Biochemist: A tyrosine sits among small and aliphatic side chains on a helix of our target, a DUF1257 domain-containing protein from Oscillatoriaceae. What does that surface want from a minibinder?

Target: MSHFSTLRTKITDAEILKTSLRDLGISVKSDADVRGYNGQRVRSDLVAVLEGEYDLGWSRNSDGTYDLIADLWGVAKKHNQTELINAINQKYAVNKTLNEVRRPGLQNANVKLVVQ

Starting binder: DRLLRFVVSFLSRIELDPSADEKEGLEELGRAFMRVMVDLFRAQGNITEGDEELERRHRRVLREAVEEVLRERAAQ

Folding the sequences together gives this model.
Amino acid sequence: MSHFSTLRTKITDAEILKTSLRDLGISVKSDADVRGYNGQRVRSDLVAVLEGEYDLGWSRNSDGTYDLIADLWGVAKKHNQTELINAINQKYAVNKTLNEVRRPGLQNANVKLVVQ
Amino acid sequence: DRLLRFVVSFLSRIELDPSADEKEGLEELGRAFMRVMVDLFRAQGNITEGDEELERRHRRVLREAVEEVLRERAAQ
Repeated sequence: MSHFSTLRTKITDAEILKTSLRDLGISVKSDADVRGYNGQRVRSDLVAVLEGEYDLGWSRNSDGTYDLIADLWGVAKKHNQTELINAINQKYAVNKTLNEVRRPGLQNANVKLVVQ
Repeated sequence: DRLLRFVVSFLSRIELDPSADEKEGLEELGRAFMRVMVDLFRAQGNITEGDEELERRHRRVLREAVEEVLRERAAQ
């Protein structure tokens, strides 16, 4: 029996997710253990290494989406987990959208990102 | 309300080529951004609206966000 929850997400791009975590100042590991309650660990494809004793992880499903894997009550001891997950989702959406703009269908629109 | 703030924040950072139709460009980018955002938040259970309500909200949010960004730029 585990304190880990598995939550489905619509995240599909691991490289965009990694970039987004780094933009938020969060350390990233690939193919690593997610830390949980009482020293429990679960292997995942991608790990956000948080301050404290708990991490967030993501593992790819056969349909290409990623599941979020974490001991969310443990994460909540040091973080506002809802705000953290929302910030990650927001940054992912920004980066994913900008990556799509660079595809051939949108490149001819002469879109420039103002670096701030 | 949260979605509107996210879309305005994103679009405010976009600079389009002066030759482009600014309104159309912001609308296209805003729509793409909202699709990704809504998918992520709906999967988390943060969006409880049905599909038709979401479409109405999406159109309203996009219109309001583009209008706000255009107004702000015109005031500069």

Structural biologist: All structures and effects here come from computation rather than experiment. That tyrosine, Tyr92, meets the binder's Val36 and Leu40. Each substitution is made in the best binder so far, the reference.

Biochemist: Binder Asp17, in a loop, touches target Asn110. How does D17E compare with the start?

Structural biologist: It matches it closely in predicted affinity, so the start remains the reference. Glutamate adds a backbone hydrogen bond with Asn110 and reaches target Lys112, without evident benefit.

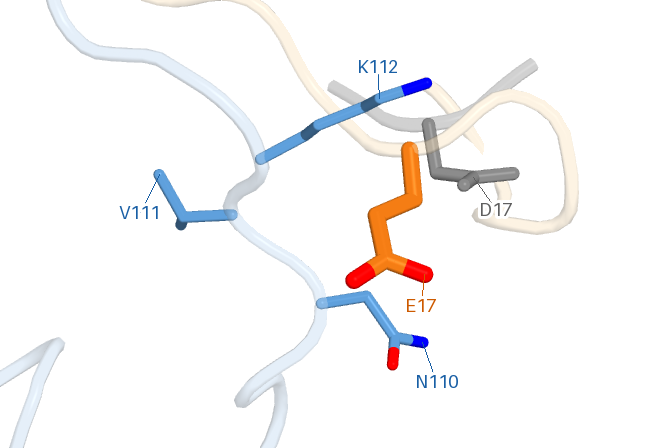
D17E beside Asn110, Val111 and Lys112, with the old side chain gray, the new one orange and target residues blue. Here and below, any dashes link polar atoms that lie close in one sampled model; the discussion ignores those that don't recur across predictions.

Biochemist: Asp39, in the binder's second helix, rests against target Lys10. Does D39P gain or lose affinity?

Structural biologist: It gains predicted affinity and becomes the reference. Proline keeps the Lys10 contact, while binder Gln44 now touches target Ile85 and hydrogen-bonds to Asn86. Proline often disrupts helices, but here it may settle the nearby backbone favorably.

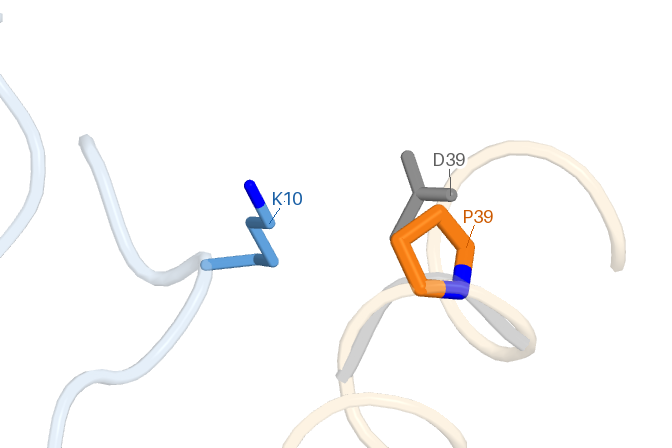
D39P beside target Lys10.

Biochemist: That Gln44, on the same helix, also hydrogen-bonds to target Asn89. Would Q44N be a stronger or weaker candidate?

Structural biologist: Neither; it is modelled as equivalent, and glutamine stays. The shorter amide keeps only the Asn86 bond, while binder Asn46 loses its own bond to that residue. Those lost contacts seem dispensable.

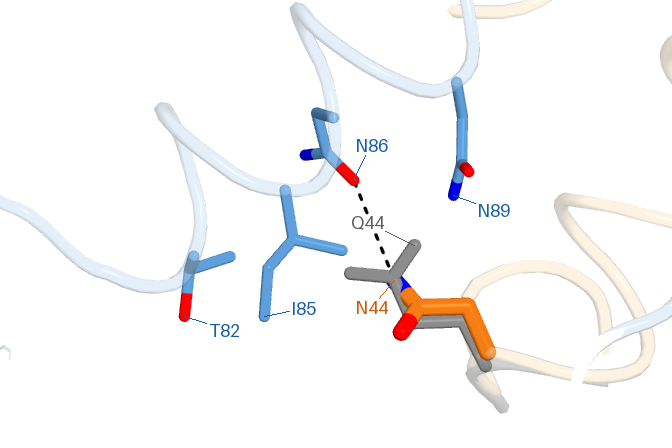
Q44N with target Thr82, Ile85, Asn86 and Asn89.

Biochemist: Phe6, in the binder's first helix, lies against target Gln90. How does F6I compare?

Structural biologist: It is predicted to outperform the reference, and replaces it. Isoleucine still touches Gln90, now joined by binder Phe41, although binder Gln44 loses both hydrogen bonds. A smaller side chain may let the helices fit better around Gln90.

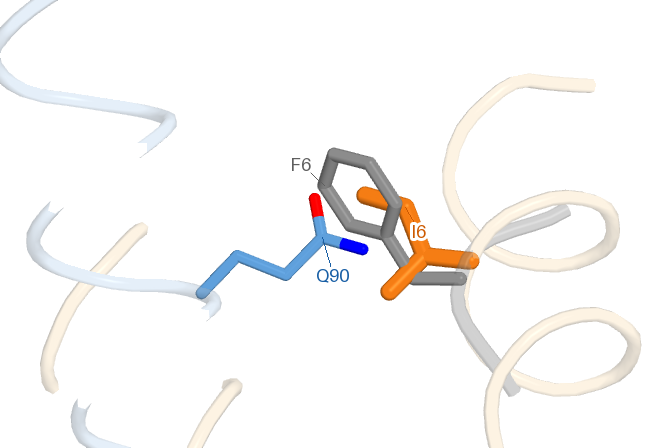
F6I beside target Gln90.

Biochemist: Met37, in the binder's second helix, contacts target Ala93. Tell me whether M37W gains or loses affinity.

Structural biologist: It loses computed affinity. Tryptophan adds target Asn89 and Gln90, and binder Gln44 regains its bonds. However, binder Phe41 loses target Asn86 and Asn89, and binder Arg2 loses a salt bridge. The bulky ring probably crowds its neighbors.

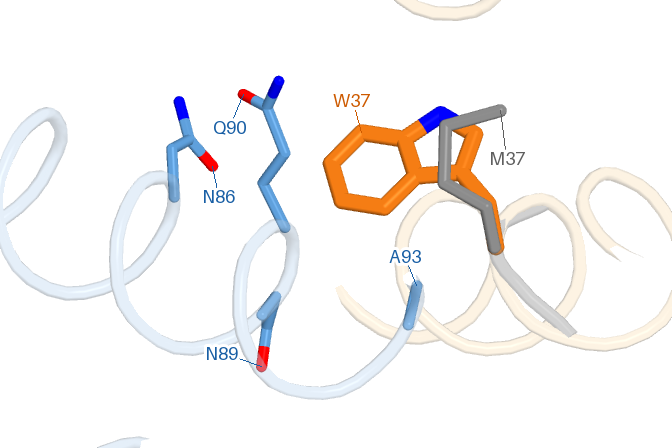
M37W among target Asn86, Asn89, Gln90 and Ala93.

Biochemist: Phe41, on that binder helix, touches target Asn86, Asn89 and Gln90. Would F41R be stronger or weaker?

Structural biologist: Neither, by prediction, so the reference stands. Arginine finds no lasting partner, while binder Met37 picks up Gln90. An aromatic ring appears unnecessary against this polar patch.

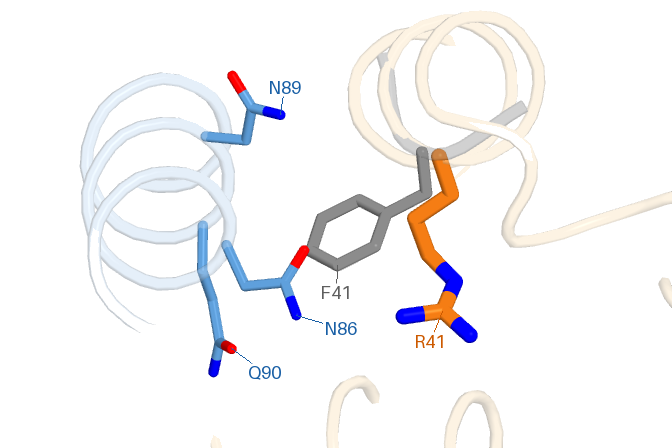
F41R with target Asn86, Asn89 and Gln90.

Biochemist: Arg2, in the binder's first helix, makes its salt bridge with target Glu83. How does R2I compare?

Structural biologist: Its expected affinity is close to the reference's, and arginine stays. Isoleucine makes no stable contact, and binder Asp17 leaves target Asn110. The bridge seems to contribute little, as is common when water competes for charges.

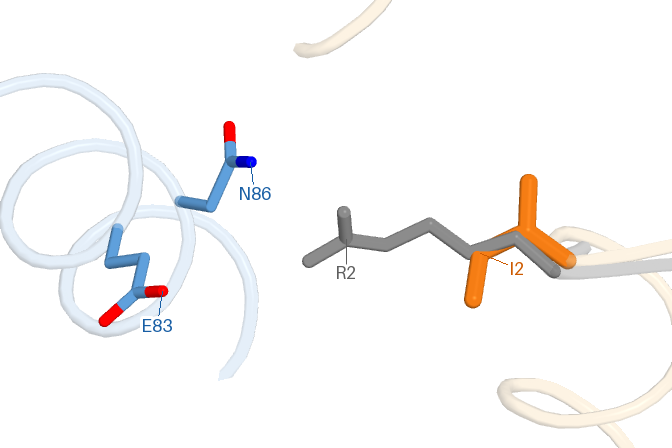
R2I near target Glu83 and Asn86.

Biochemist: Leu29, in the binder's second helix, nestles against target Val101 and Val111. Does L29Q gain or lose affinity?

Structural biologist: It loses a great deal in the prediction, and the binder cannot be placed reliably, so its contacts are unknown. Burying a polar amide against two valines would probably cost hydrogen bonds to water with nothing in return.

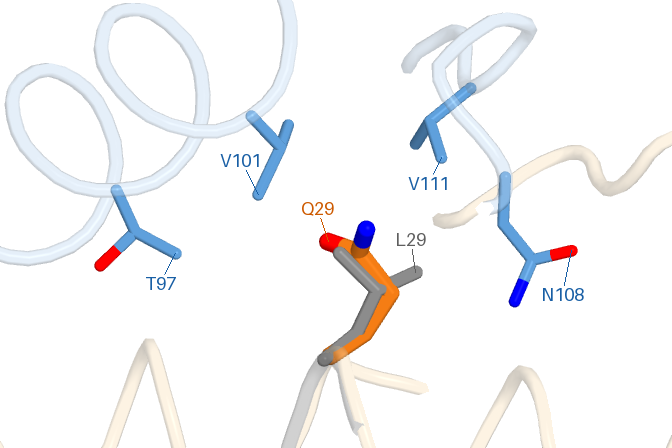
L29Q laid onto the reference pose, with target Thr97, Val101, Asn108 and Val111.

Biochemist: Binder Phe33, a turn along, covers target Ala93, Val94 and Thr97. Is F33Y a stronger or weaker candidate?

Structural biologist: Weaker, the predictions suggest. Tyrosine loses Thr97, and binder Phe10 loses target Thr97 and Leu98, although binder Gln44 recovers its hydrogen bonds. The added hydroxyl likely disturbs a snug hydrophobic cluster.

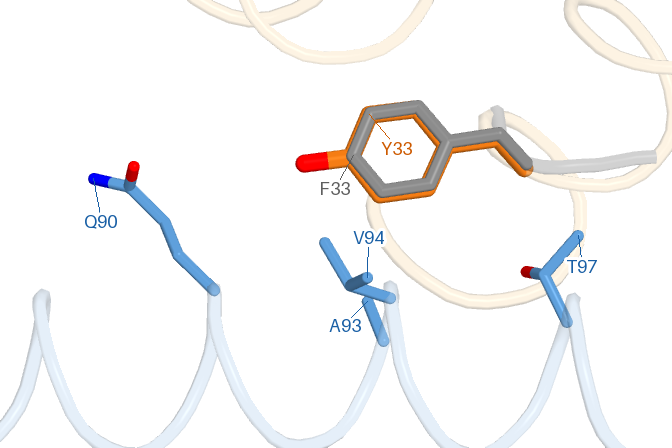
F33Y against target Gln90, Ala93, Val94 and Thr97.

Biochemist: Back at binder Phe41, against target Asn86, Asn89 and Gln90, how does F41M compare?

Structural biologist: It outperforms the reference in modelled affinity and is carried forward. Methionine holds no steady contact itself, but binder Met37 gains Asn89 and Gln90, while binder Arg2 and Asp17 lose their contacts with target Glu83 and Asn110. Removing the ring may free Met37, which gains only Gln90 when arginine is here.

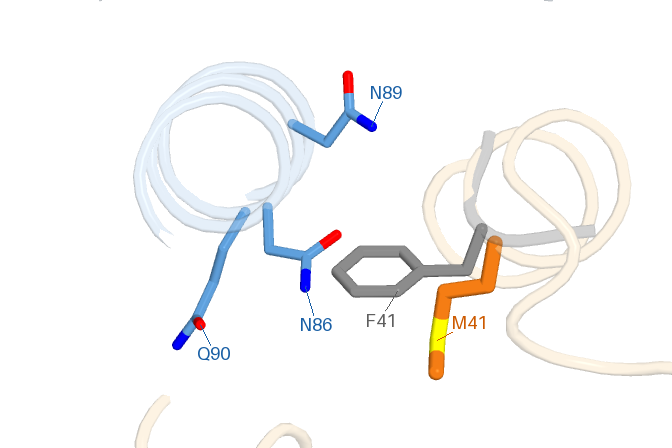
F41M with target Asn86, Asn89 and Gln90.

Biochemist: Binder Gln44 now just leans on target Ile85. Does Q44L gain or lose affinity?

Structural biologist: It loses heavily in the prediction, leaving no trustworthy pose. The Ile85 contact doesn't explain that, since leucine should suit it. As asparagine is tolerated in an earlier reference, this position may need a polar group.

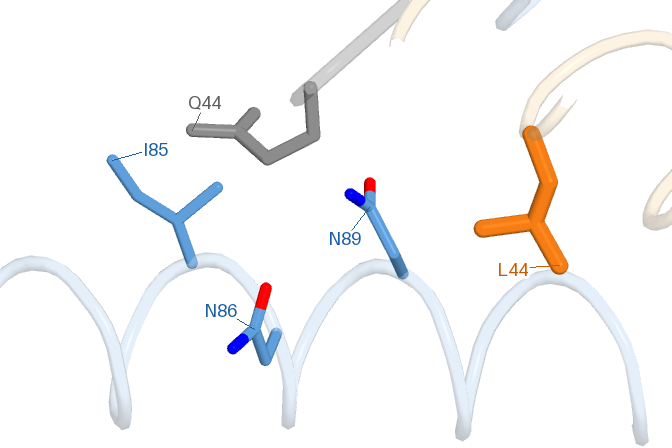
Q44L laid onto the reference pose, with target Ile85, Asn86 and Asn89.

Biochemist: Ala32, in the binder's second helix, grazes target Thr97. Would A32K be stronger or weaker?

Structural biologist: Neither; it is computed to be equivalent, so alanine stays. Lysine brushes target Thr97, Val101 and Asn108, probably too lightly to matter.

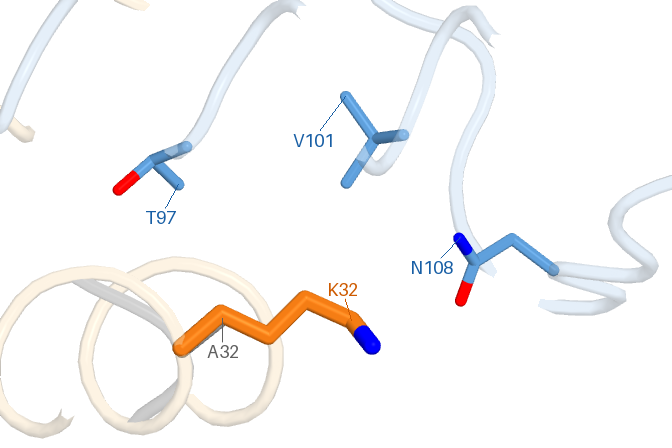
A32K near target Thr97, Val101 and Asn108.

Biochemist: How does A32R compare, from that same glancing contact?

Structural biologist: It also matches the reference in predicted affinity and isn't kept. Arginine skims the same residues plus target Leu106. This looks like a rim position, where long side chains fit without gripping.

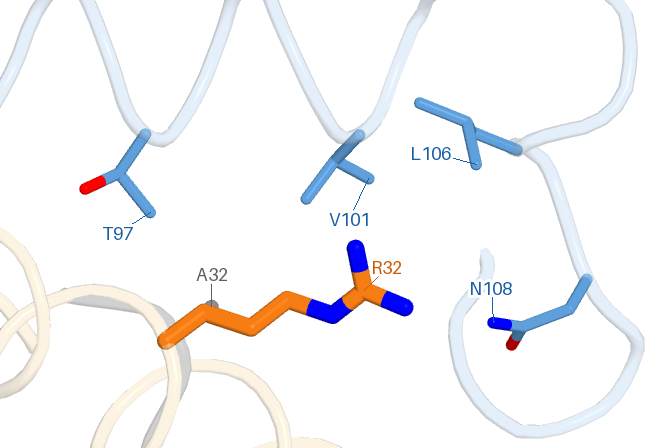
A32R near target Thr97, Val101, Leu106 and Asn108.

Biochemist: Ile14, in the binder's strand, sits against target Leu113. Tell me whether I14E gains or loses affinity.

Structural biologist: Predicted affinity falls sharply. Glutamate has no stable partner, and the binder shifts on the target. A charge presumably cannot replace the hydrophobic contact anchoring this strand.

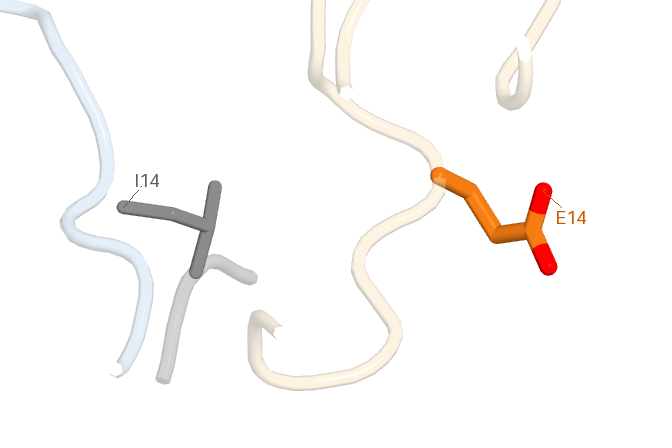
I14E, with the old binder laid onto the new pose.

Biochemist: Next door, binder Glu15 touches target Val114 and shares a backbone hydrogen bond with it. Would E15I be stronger or weaker?

Structural biologist: It seems equivalent in the model, and glutamate stays. Isoleucine still touches Val114, but the backbone bond moves to target Lys112. Strand pairing apparently survives without the charge.

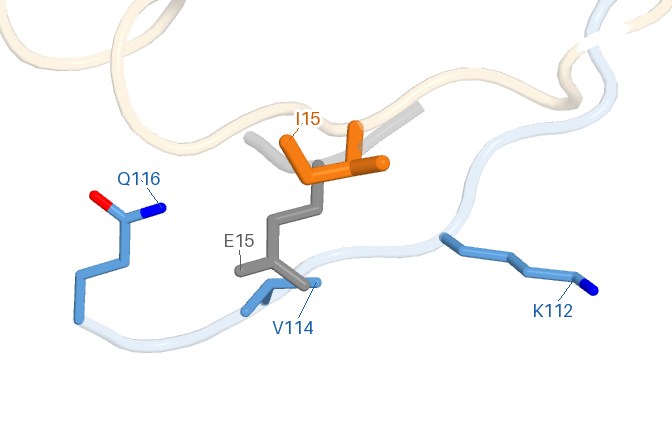
E15I with target Lys112, Val114 and Gln116.

Biochemist: Glu28, in the binder's second helix, hydrogen-bonds to target Asn108. How does E28Q compare?

Structural biologist: Computed affinity is about level, so the reference holds. Glutamine only grazes Asn108, while binder Leu16 gains target Val111. Either the bond matters little or that packing offsets it.

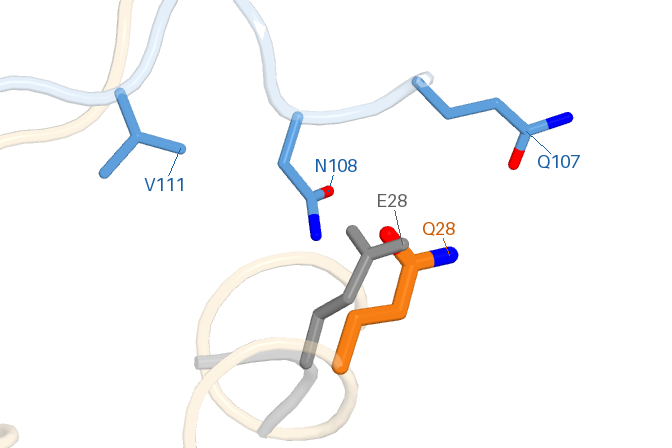
E28Q near target Gln107, Asn108 and Val111.

Biochemist: The binder's loop residue Asp17 now contacts target Lys112. Does D17T gain or lose affinity?

Structural biologist: Neither; expected affinity is essentially unchanged, and aspartate stays. Threonine brushes target Ala109 and Asn110, and binder Leu16 again gains target Val111. With glutamate also tolerated, this position seems permissive.

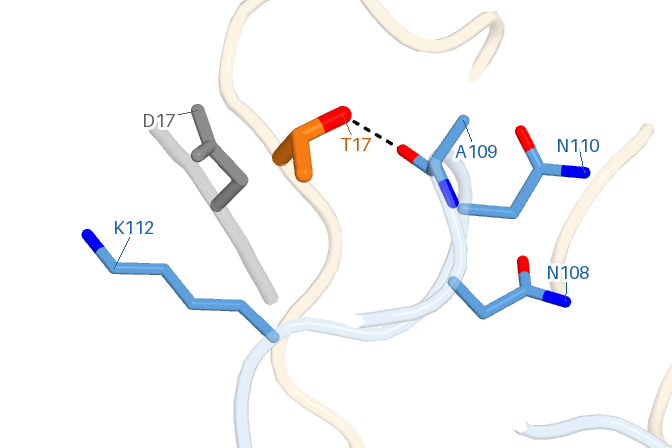
D17T near target Asn108, Ala109, Asn110 and Lys112.

Biochemist: Would E15S, where the binder's strand pairs with target Val114, be stronger or weaker?

Structural biologist: Neither, as predicted, and it isn't adopted. Serine keeps both the backbone bond and the contact with Val114, and binder Glu28 gains target Val111. Three very different side chains fare alike here, suggesting the backbone does the work.

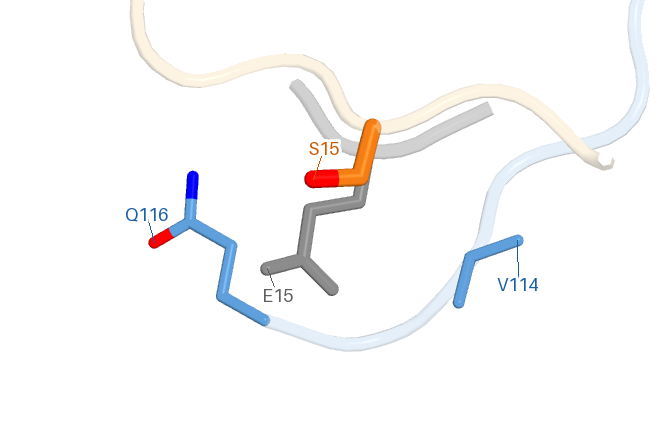
E15S beside target Val114 and Gln116.

Biochemist: Which design comes out best overall?

Structural biologist: The one carrying F6I, D39P and F41M. It is predicted to bind far better than the start, with a confidently modelled interface.

Its sequence: DRLLRIVVSFLSRIELDPSADEKEGLEELGRAFMRVMVPLMRAQGNITEGDEELERRHRRVLREAVEEVLRERAAQ

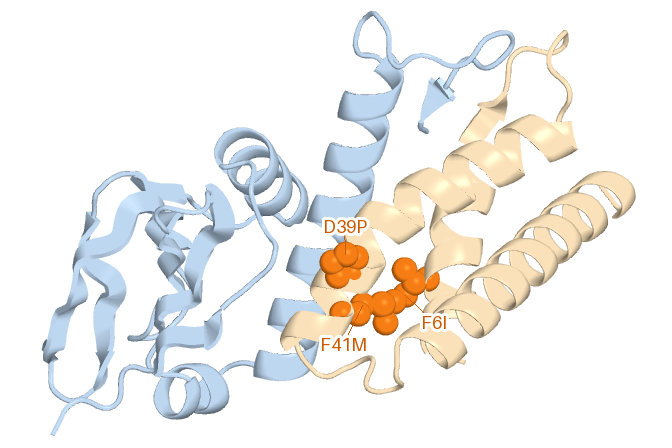
The whole final complex, target pale blue and binder pale orange, with side chains that differ from the start as orange spheres.

Biochemist: So what does this target want?

Structural biologist: The predictions favor hydrophobic anchors on the binder: Ile14 against target Leu113, Leu29 against Val101 and Leu113, and Phe33 over Ala93, Val94 and Thr97. Binder Phe10, Val36 and Leu40 extend that surface, the latter two around target Tyr92, though no substitution tests them.

They also favor backbone pairing with the target's strand and, on the binder, isoleucine at 6, proline at 39, flexible methionines at 37 and 41, and an amide at 44. Binder positions 2, 15, 17, 28 and 32 tolerate the substitutions tried without gaining from them. What the predictions disfavor is charge or polarity at the anchors, even one hydroxyl at 33, along with a bulky ring at 37 or leucine at 44.